Q: The target is a DUF5678 domain-containing protein from the Parcubacteria group, and the binder is an antibody Fv, numbered sequentially along each chain.

Target: MSEKFIGKNIKLSLEFDRYLSKHPDTFKKIPKGACVVITVKGDDAFNRQSKILVDKTRTKTRKCIEARKEGSRWILQPSAV

Starting design: VH: QVQLVQSGAEVKKPGSSVKVSCKASGGSASLGIISWVRQAPGQGLEWMGWILSSEPVTNYAQKFQGRVIITADESSNTAYMELNSLKSEDTAVYYCAKARSSIVPPPIPSHTLYMRIWGQGTMVTVSS VL: DIVLTQTPLSLPVSLGDQASISCRSSQSLEDGNRNNYLHWYLQKPGQSPKLLIYKVSNRASGVPDRFSGSGSGTDFTLKISRVEAEDLGVYFCSQSNIYYPPTFGAGTKLELK

A model of the two together, with the target as the first chain:
């Protein structure tokens, strides 16, 4: 894991956490115990690394949700990983 | 080997401010994540905040929110911690430390930070 | 905030003794099957703290194998199999998760009898 990926992942993780605290309806859409993969529109290299990380560490029975940052908004969608 | 060298001791009056520097040097030195921790005489360790220098992103302990400003200058590999409105209970040794992040696996990715490399400390004495 | 309670606060020993230091957290540091948020630091007299153990049980570079960490959930232990003079000082446990403020235990002073 590169320092650049780790740093961006920390930044985006904190941003998503803050977003959820302000958007309880979005928080409700995340199943209890779901794995979350963080992605950002326009950064394919980061998104690939983020998906590889989650795929390596998740259990096979756990559903994953993609949290994708698009500008100032976060979009939740089912993840292929 | 990366080393962190801090600015020298300071004596301050109540109500003033202090700005402590923390320069990373040696090897292929980079700031990365710099954490600031203080230790009052005879006391334990108290976390003040950290900065992810490349973004940048800061995180402050609630106790210091509004009084502490942590910054980084990547061109000089130097982080700074400024503490305003000093009180006598702010008398302490102030440490900077370079943290390493380790991702904690699912269900939700999180990061644990542990301070691998510490500066030598800067004594700040606040007295009238 | 997560409170870390260390016991004992003072641990007098003779050189060669086995030593054991406890750290209990006010909340579980376990996430699923993981306990990767707890770390140990040693501060020798007159020195800066130094990382000793990270993520419960991993020794930092240069730390002798007489140091071991263990634990899960709320209960964590640092053991020293044979205390040497250079091991004297104050041991701090610490927890860190980017979503919460990092905190330290109050410290355990390992000192000669």
């Amino acid at each position: 894991m590169s320092e650049k990926f780790i740093g961006k992942n920390i930044k985006l993780s904190l941003e998503f956490d803050r977003y959820l605290s302000k958007h309880p309806d979005t928080f409700k859409k995340i199943p209890k115990g779901a794995c979350v993969v963080i992605t950002v529109k326009g950064d394919d290299a980061f998104n690939r690394q983020s998906k590889i990380l989650v795929d390596k560490t998740r259990t096979k029975t756990r559903k994953c949700i993609e949290a994708r940052k698009e500008g100032s908004r976060w979009i939740l969608q089912p993840s292929a990983v | 080997q990366v080393q962190l060298v801090q600015s020298g001791a300071e004596v301050k009056k109540p109500g003033s401010s202090v700005k402590v520097s923390c320069k990373a040097s040696g090897g292929s030195a980079s700031l990365g994540i710099i954490s600031w921790v203080r230790q009052a005489p005879g006391q334990g360790l108290e976390w003040m905040g950290w900065i992810l220098s490349s973004e940048p992103v800061t995180n402050y302990a609630q106790k210091f929110q509004g009084r502490v400003i942590i910054t980084a200058d990547e061109s000089s590999n130097t982080a700074y911690m400024e503490l305003n409105s000093l009180k006598s209970e702010d008398t302490a040794v102030y440490y900077c430390a370079k943290a390493r992040s380790s991702i904690v696996p699912p269900p939700i990715p999180s990061h644990t930070l542990y301070m691998r490399i510490w500066g030598q400390g800067t004594m700040v004495t606040v007295s009238s | 905030d997560i409170v870390l309670t260390q016991t004992p606060l003072s641990l007098p020993v003779s050189l060669g003794d086995q030593a054991s230091i406890s750290c209990r957290s006010s909340q579980s540091l376990e996430d699923g099957n993981r306990n990767n948020y707890l770390h140990w630091y040693l501060q020798k007299p007159g020195q800066s703290p130094k990382l000793l153990i990270y993520k419960v049980s991993n020794r930092a570079s240069g730390v002798p194998d007489r140091f071991s960490g263990s634990g899960s959930g709320t209960d964590f232990t640092l053991k020293i199999s044979r205390v040497e003079a250079e091991d004297l000082g104050v041991y701090f446990c610490s927890q860190s998760n980017i979503y919460y403020p990092p905190t330290f235990g109050a410290g355990t002073k390992l000192e000669l009898k």

How does this design sit?

A: Heavy Trp50, Leu52, Glu55, Val57 and His111, with light Ile98 and Tyr99, cover a helical stretch from target Gly7 to Asp17. Heavy Glu55 forms a salt bridge with target Lys11. The proline-rich CDR-H3 loop also reaches target Gly33, Val36, Leu53, Thr57 and Arg58. All structures and outcomes here are computed predictions, with no experiment behind them.

Q: The first step is heavy Pro105Gly. Is predicted binding increased, decreased or unchanged?

A: Essentially unchanged. Glycine gives up most of proline's packing against target Thr57, while heavy Ser30 and Lys98 gain polar contacts with target Glu3, perhaps compensating. The starting sequence remains the working design.

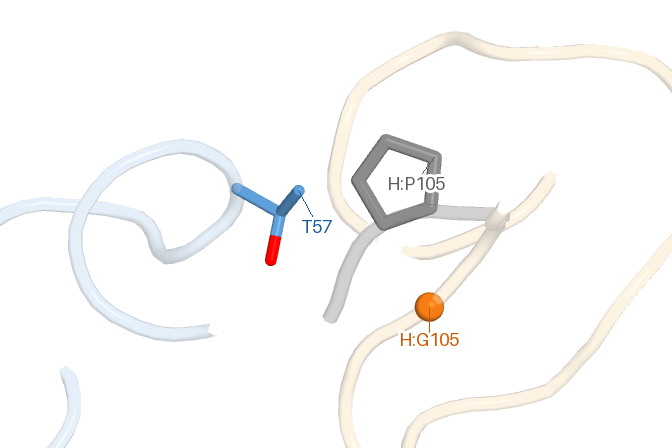
Heavy Pro105Gly beside target Thr57, with the old side chain gray, the new residue orange and the target blue. Dashes in these pictures mark polar contacts in a single prediction; the text goes by what most predictions agree on, which may be fewer bonds.

Q: Is the light Glu30Leu variant predicted to bind more strongly or more weakly?

A: More strongly, and it becomes the working design. Neither residue at this CDR-L1 position keeps steady contact with the target, so the effect appears indirect. Elsewhere, target Glu3 gains a hydrogen bond from heavy Ser30 and a salt bridge from heavy Lys98, and heavy Pro107 settles against target Ala34.

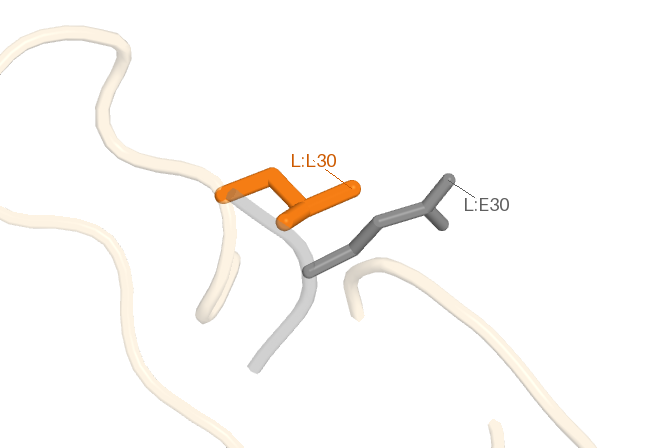
Light Glu30Leu, with no target residue near enough to show.

Q: Does light Tyr99Glu help or hurt modelled binding?

A: It hurts, so tyrosine stays. In CDR-L3, its ring lies across target Ser13, Leu14 and Asp17. Glutamate loses Ser13 and puts a negative charge beside Asp17, which probably repels it. The new heavy-chain contacts with target Glu3 and Ala34 also disappear, though others form.

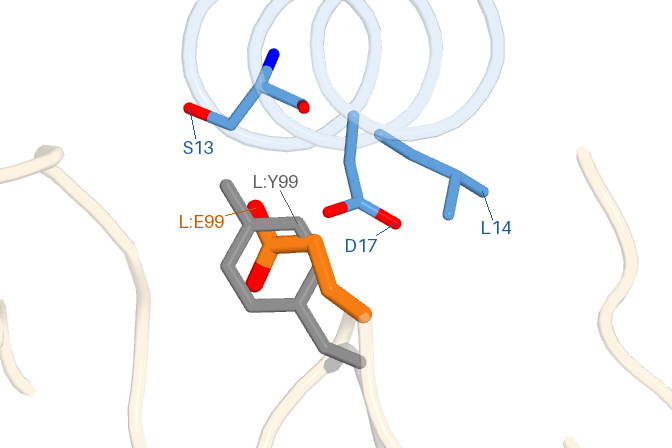
Light Tyr99Glu with target Ser13, Leu14 and Asp17.

Q: Suppose light Ile98Phe is swapped in. Is that a predicted upgrade?

A: No, a large downgrade, and it is dropped. This CDR-L3 isoleucine nestles against the hydrophobic target residues Ile10 and Leu14. With phenylalanine, no reliable binding arrangement emerges. The ring may not fit, but that is only an inference.

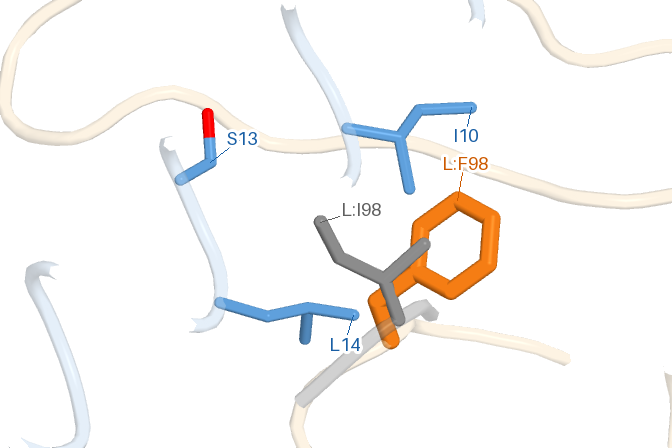
Light Ile98Phe with target Ile10, Ser13 and Leu14.

Q: Is computed binding lower or higher after heavy Pro56Gly?

A: Neither; about the same. This CDR-H2 position has no lasting contact with the target as either residue. The working design keeps proline.

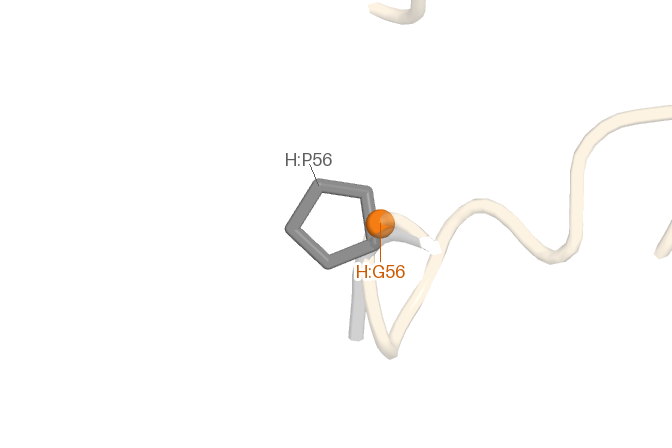
Heavy Pro56Gly, with no target residue within drawing range.

Q: How is the predicted effect of heavy Pro107Asn on binding classified?

A: Decreased, so the edit is set aside. The backbone hydrogen bond to target Val36 survives, but asparagine does not reproduce proline's packing against target Gly33 and Ala34. Heavy Pro106 also loses target Arg58, and light Arg34 loses a salt bridge with target Asp17. A polar side chain may sit awkwardly against this target loop.

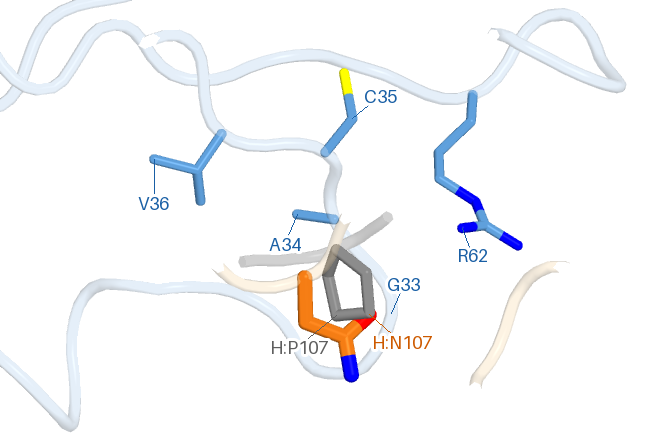
Heavy Pro107Asn with target Gly33 through Val36 and Arg62.

Q: Is the heavy Ser101Arg variant expected to be a stronger or weaker binder than the working design?

A: Much weaker, so serine stays. This CDR-H3 serine only grazes target Ile6 and Ile10. Arginine leans on Ile6 and forms a salt bridge with target Glu3. Those gains do not explain the result, though a long, charged side chain may be costly beside hydrophobic residues.

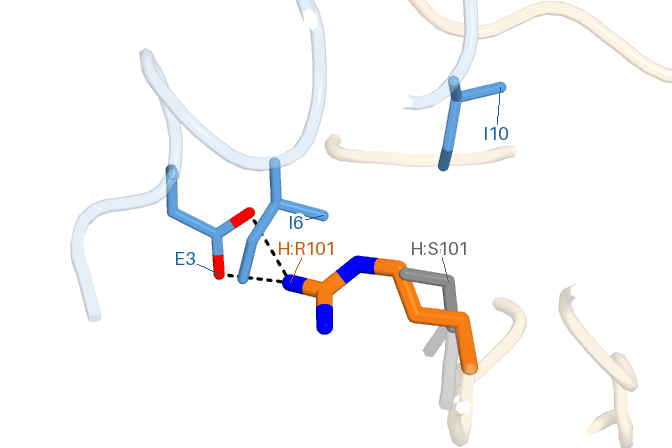
Heavy Ser101Arg with target Glu3, Ile6 and Ile10.

Q: Does light Arg34Gly hurt or help in the predictions?

A: It hurts, and arginine is kept. Glycine removes the CDR-L1 salt bridge to target Asp17 and offers no steady contact in its place, suggesting that the charge pair matters. CDR-H3 packing shifts too.

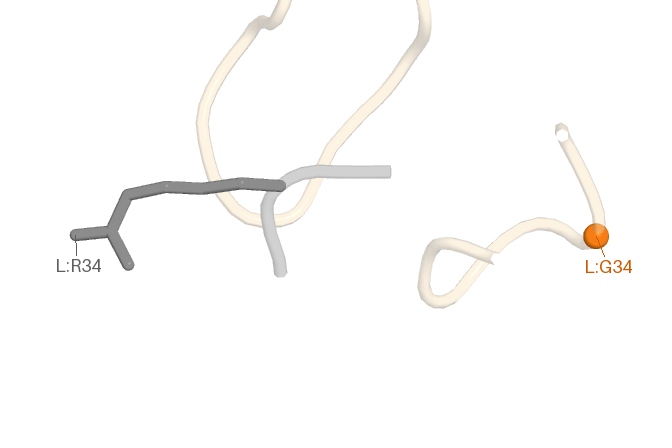
Light Arg34Gly, with the old binder laid onto the new pose and no target residue near enough to show.

Q: Would heavy His111Tyr be an upgrade for modelled binding?

A: Yes, and it joins light Glu30Leu in the working design. Both rings hydrogen-bond to target Asn9 and rest on Ile10, so local contacts do not explain the gain. Elsewhere, light Gly32 gains a backbone hydrogen bond with target Gly33, while heavy Lys98 loses its salt bridge to target Glu3. The larger ring may subtly reseat the antibody.

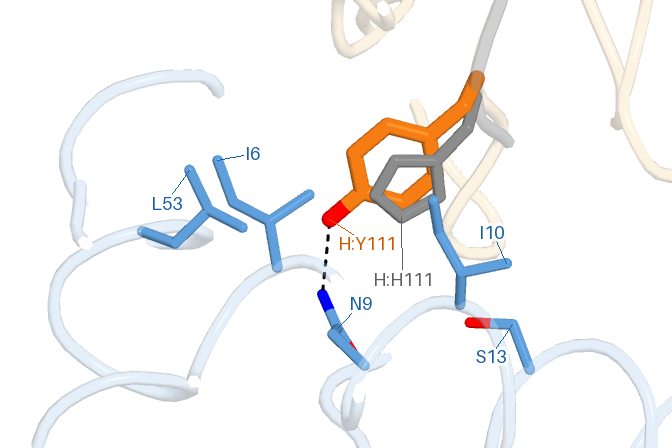
Heavy His111Tyr with target Ile6, Asn9, Ile10, Ser13 and Leu53.

Q: After heavy Pro106Leu, is predicted binding lower or higher?

A: Lower, so proline remains. It now rests on target Arg62, whereas leucine also reaches Cys35, Thr57 and Arg58. Wider contact does not account for the loss; proline's restricted backbone may help shape CDR-H3.

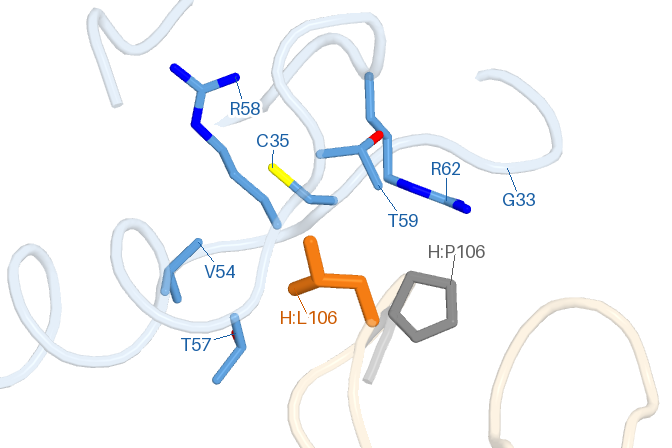
Heavy Pro106Leu with target residues including Cys35, Thr57, Arg58 and Arg62.

Q: Does light Tyr99Arg leave computed binding increased, decreased or unchanged?

A: Sharply decreased, and it is not kept. Arginine forms a salt bridge with target Asp17 but gives up tyrosine's contacts with Ser13 and Leu14. The bond between light Gly32 and target Gly33 goes too. Charge pairing apparently cannot replace the ring's coverage of the helix.

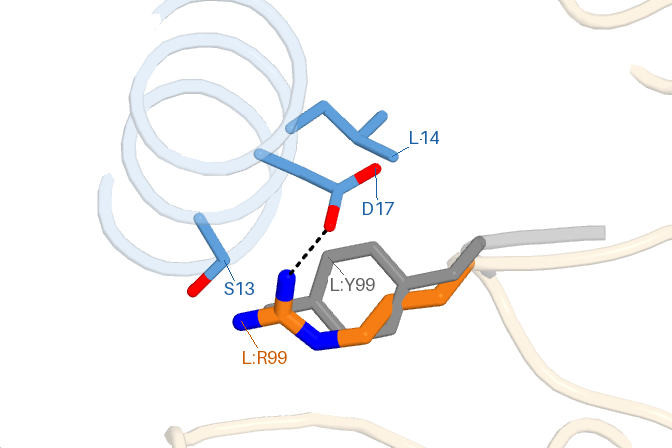
Light Tyr99Arg with target Ser13, Leu14 and Asp17.

Q: Does heavy Pro107Gly give a stronger or weaker predicted binder?

A: Stronger, and it enters the working design. The backbone hydrogen bond moves from target Val36 to Ala34. Heavy Pro106 now meets target Gly33, and heavy Ile108 gains target Phe16 and Asp17. Glycine's flexibility plausibly lets the loop settle in a way that neither proline nor asparagine favors.

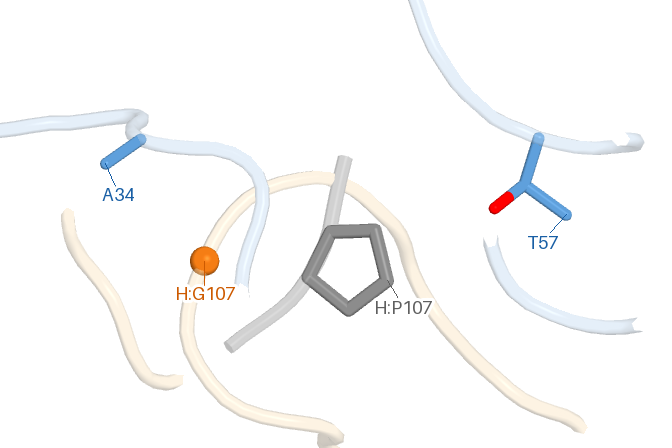
Heavy Pro107Gly with target Ala34 and Thr57.

Q: On this working design, does light Tyr99Arg help or hurt expected binding?

A: It hurts, and tyrosine again stays. Arginine trades the ring's packing for a salt bridge to target Asp17. Heavy Pro106 also loses target Gly33, and heavy Ile108 loses Asp17. The rearranged loop does not seem to make the ring dispensable.

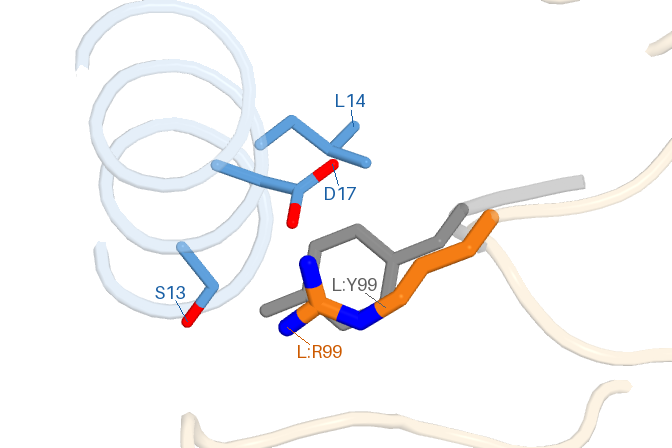
Light Tyr99Arg beside target Ser13, Leu14 and Asp17.

Q: Suppose heavy Pro106Leu goes in next to the new glycine. Is that a predicted upgrade?

A: No, a downgrade, and it is dropped. Leucine loses proline's contact with target Gly33 and merely brushes Arg62. It fares worse whether it adds contacts or loses them, which supports a role for proline in loop shape.

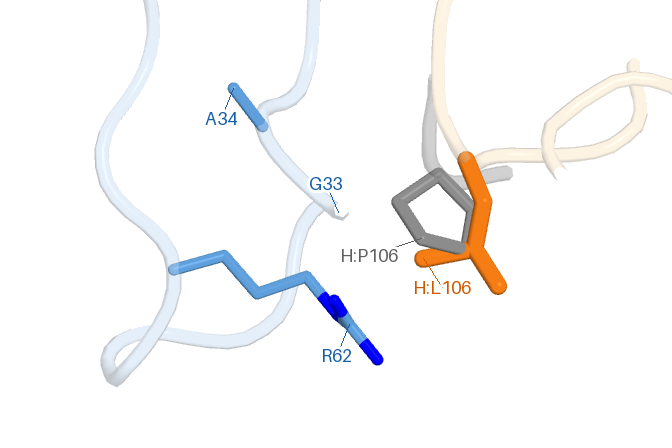
Heavy Pro106Leu with target Gly33, Ala34 and Arg62.

Q: Is modelled binding lower or higher with heavy Leu52Asp?

A: Far lower, so leucine stays. From CDR-H2 it covers target Gly7 and Ile10, while the aspartate variant cannot be placed with confidence. Burying a charge against that nonpolar patch is probably costly.

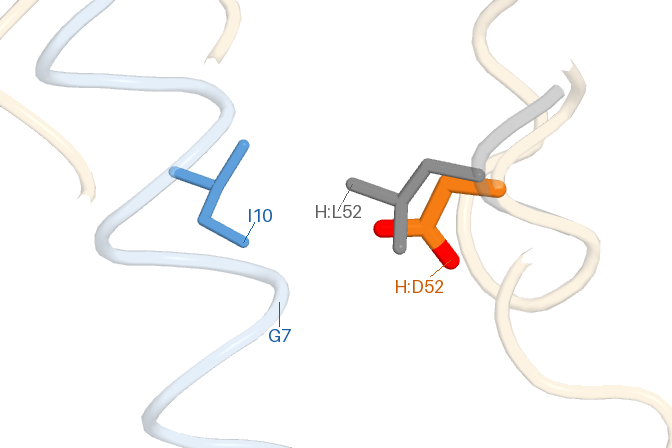
Heavy Leu52Asp laid onto the earlier design's pose, with target Gly7 and Ile10.

Q: How is predicted binding classified after light Ile98Leu?

A: Greatly decreased, and isoleucine is retained. Leucine still touches target Ile10 and Leu14, so those contacts do not explain the drop. Elsewhere, heavy Gly107 gains a backbone bond to target Val36, while heavy Pro106 loses target Gly33 and heavy Ile108 loses Asp17. Together with the phenylalanine step, this suggests that isoleucine's exact shape matters.

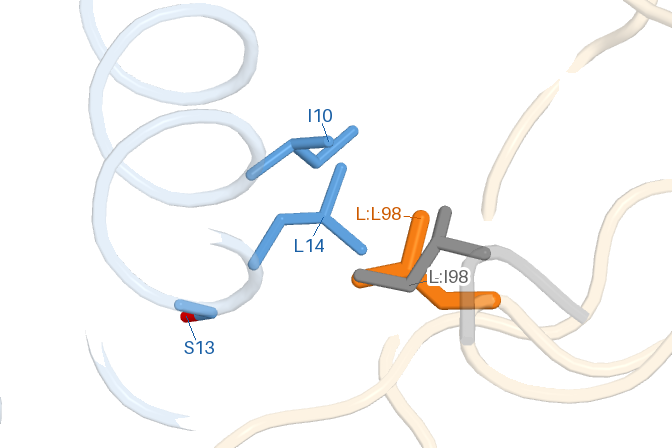
Light Ile98Leu with target Ile10, Ser13 and Leu14.

Q: Which design is best overall?

A: The one carrying light Glu30Leu + heavy His111Tyr + heavy Pro107Gly. It is predicted to bind far better than the start, with a confidently modelled interface.

Final design: VH: QVQLVQSGAEVKKPGSSVKVSCKASGGSASLGIISWVRQAPGQGLEWMGWILSSEPVTNYAQKFQGRVIITADESSNTAYMELNSLKSEDTAVYYCAKARSSIVPPGIPSYTLYMRIWGQGTMVTVSS VL: DIVLTQTPLSLPVSLGDQASISCRSSQSLLDGNRNNYLHWYLQKPGQSPKLLIYKVSNRASGVPDRFSGSGSGTDFTLKISRVEAEDLGVYFCSQSNIYYPPTFGAGTKLELK

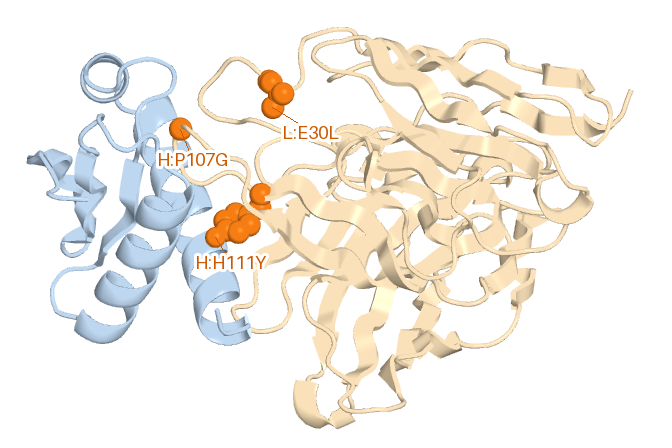
The final complex, with the target pale blue, the binder pale orange and the changed side chains as orange spheres.

Q: What does this target want from a binder?

A: The predictions favor closely fitted packing along the target helix: heavy Leu52 on Gly7 and Ile10, light Ile98 on Ile10 and Leu14, and the aromatic light Tyr99 across Ser13, Leu14 and Asp17. Heavy Tyr111 adds a ring that also hydrogen-bonds to target Asn9. Salt bridges accompany this packing, from light Arg34 to target Asp17 and from the unvaried heavy Glu55 to target Lys11.

In CDR-H3, they favor rigid heavy Pro106 beside flexible Gly107, with hydrophobic heavy Ile108 against target Phe16, Asp17 and Val36. They also prefer leucine to glutamate at light position 30, despite no steady contact.

They disfavor charged replacements for heavy Leu52, heavy Ser101 or light Tyr99, removal of light Arg34, and even a conservative reshaping of light Ile98. Extra contacts or a new salt bridge do not by themselves ensure better predicted binding.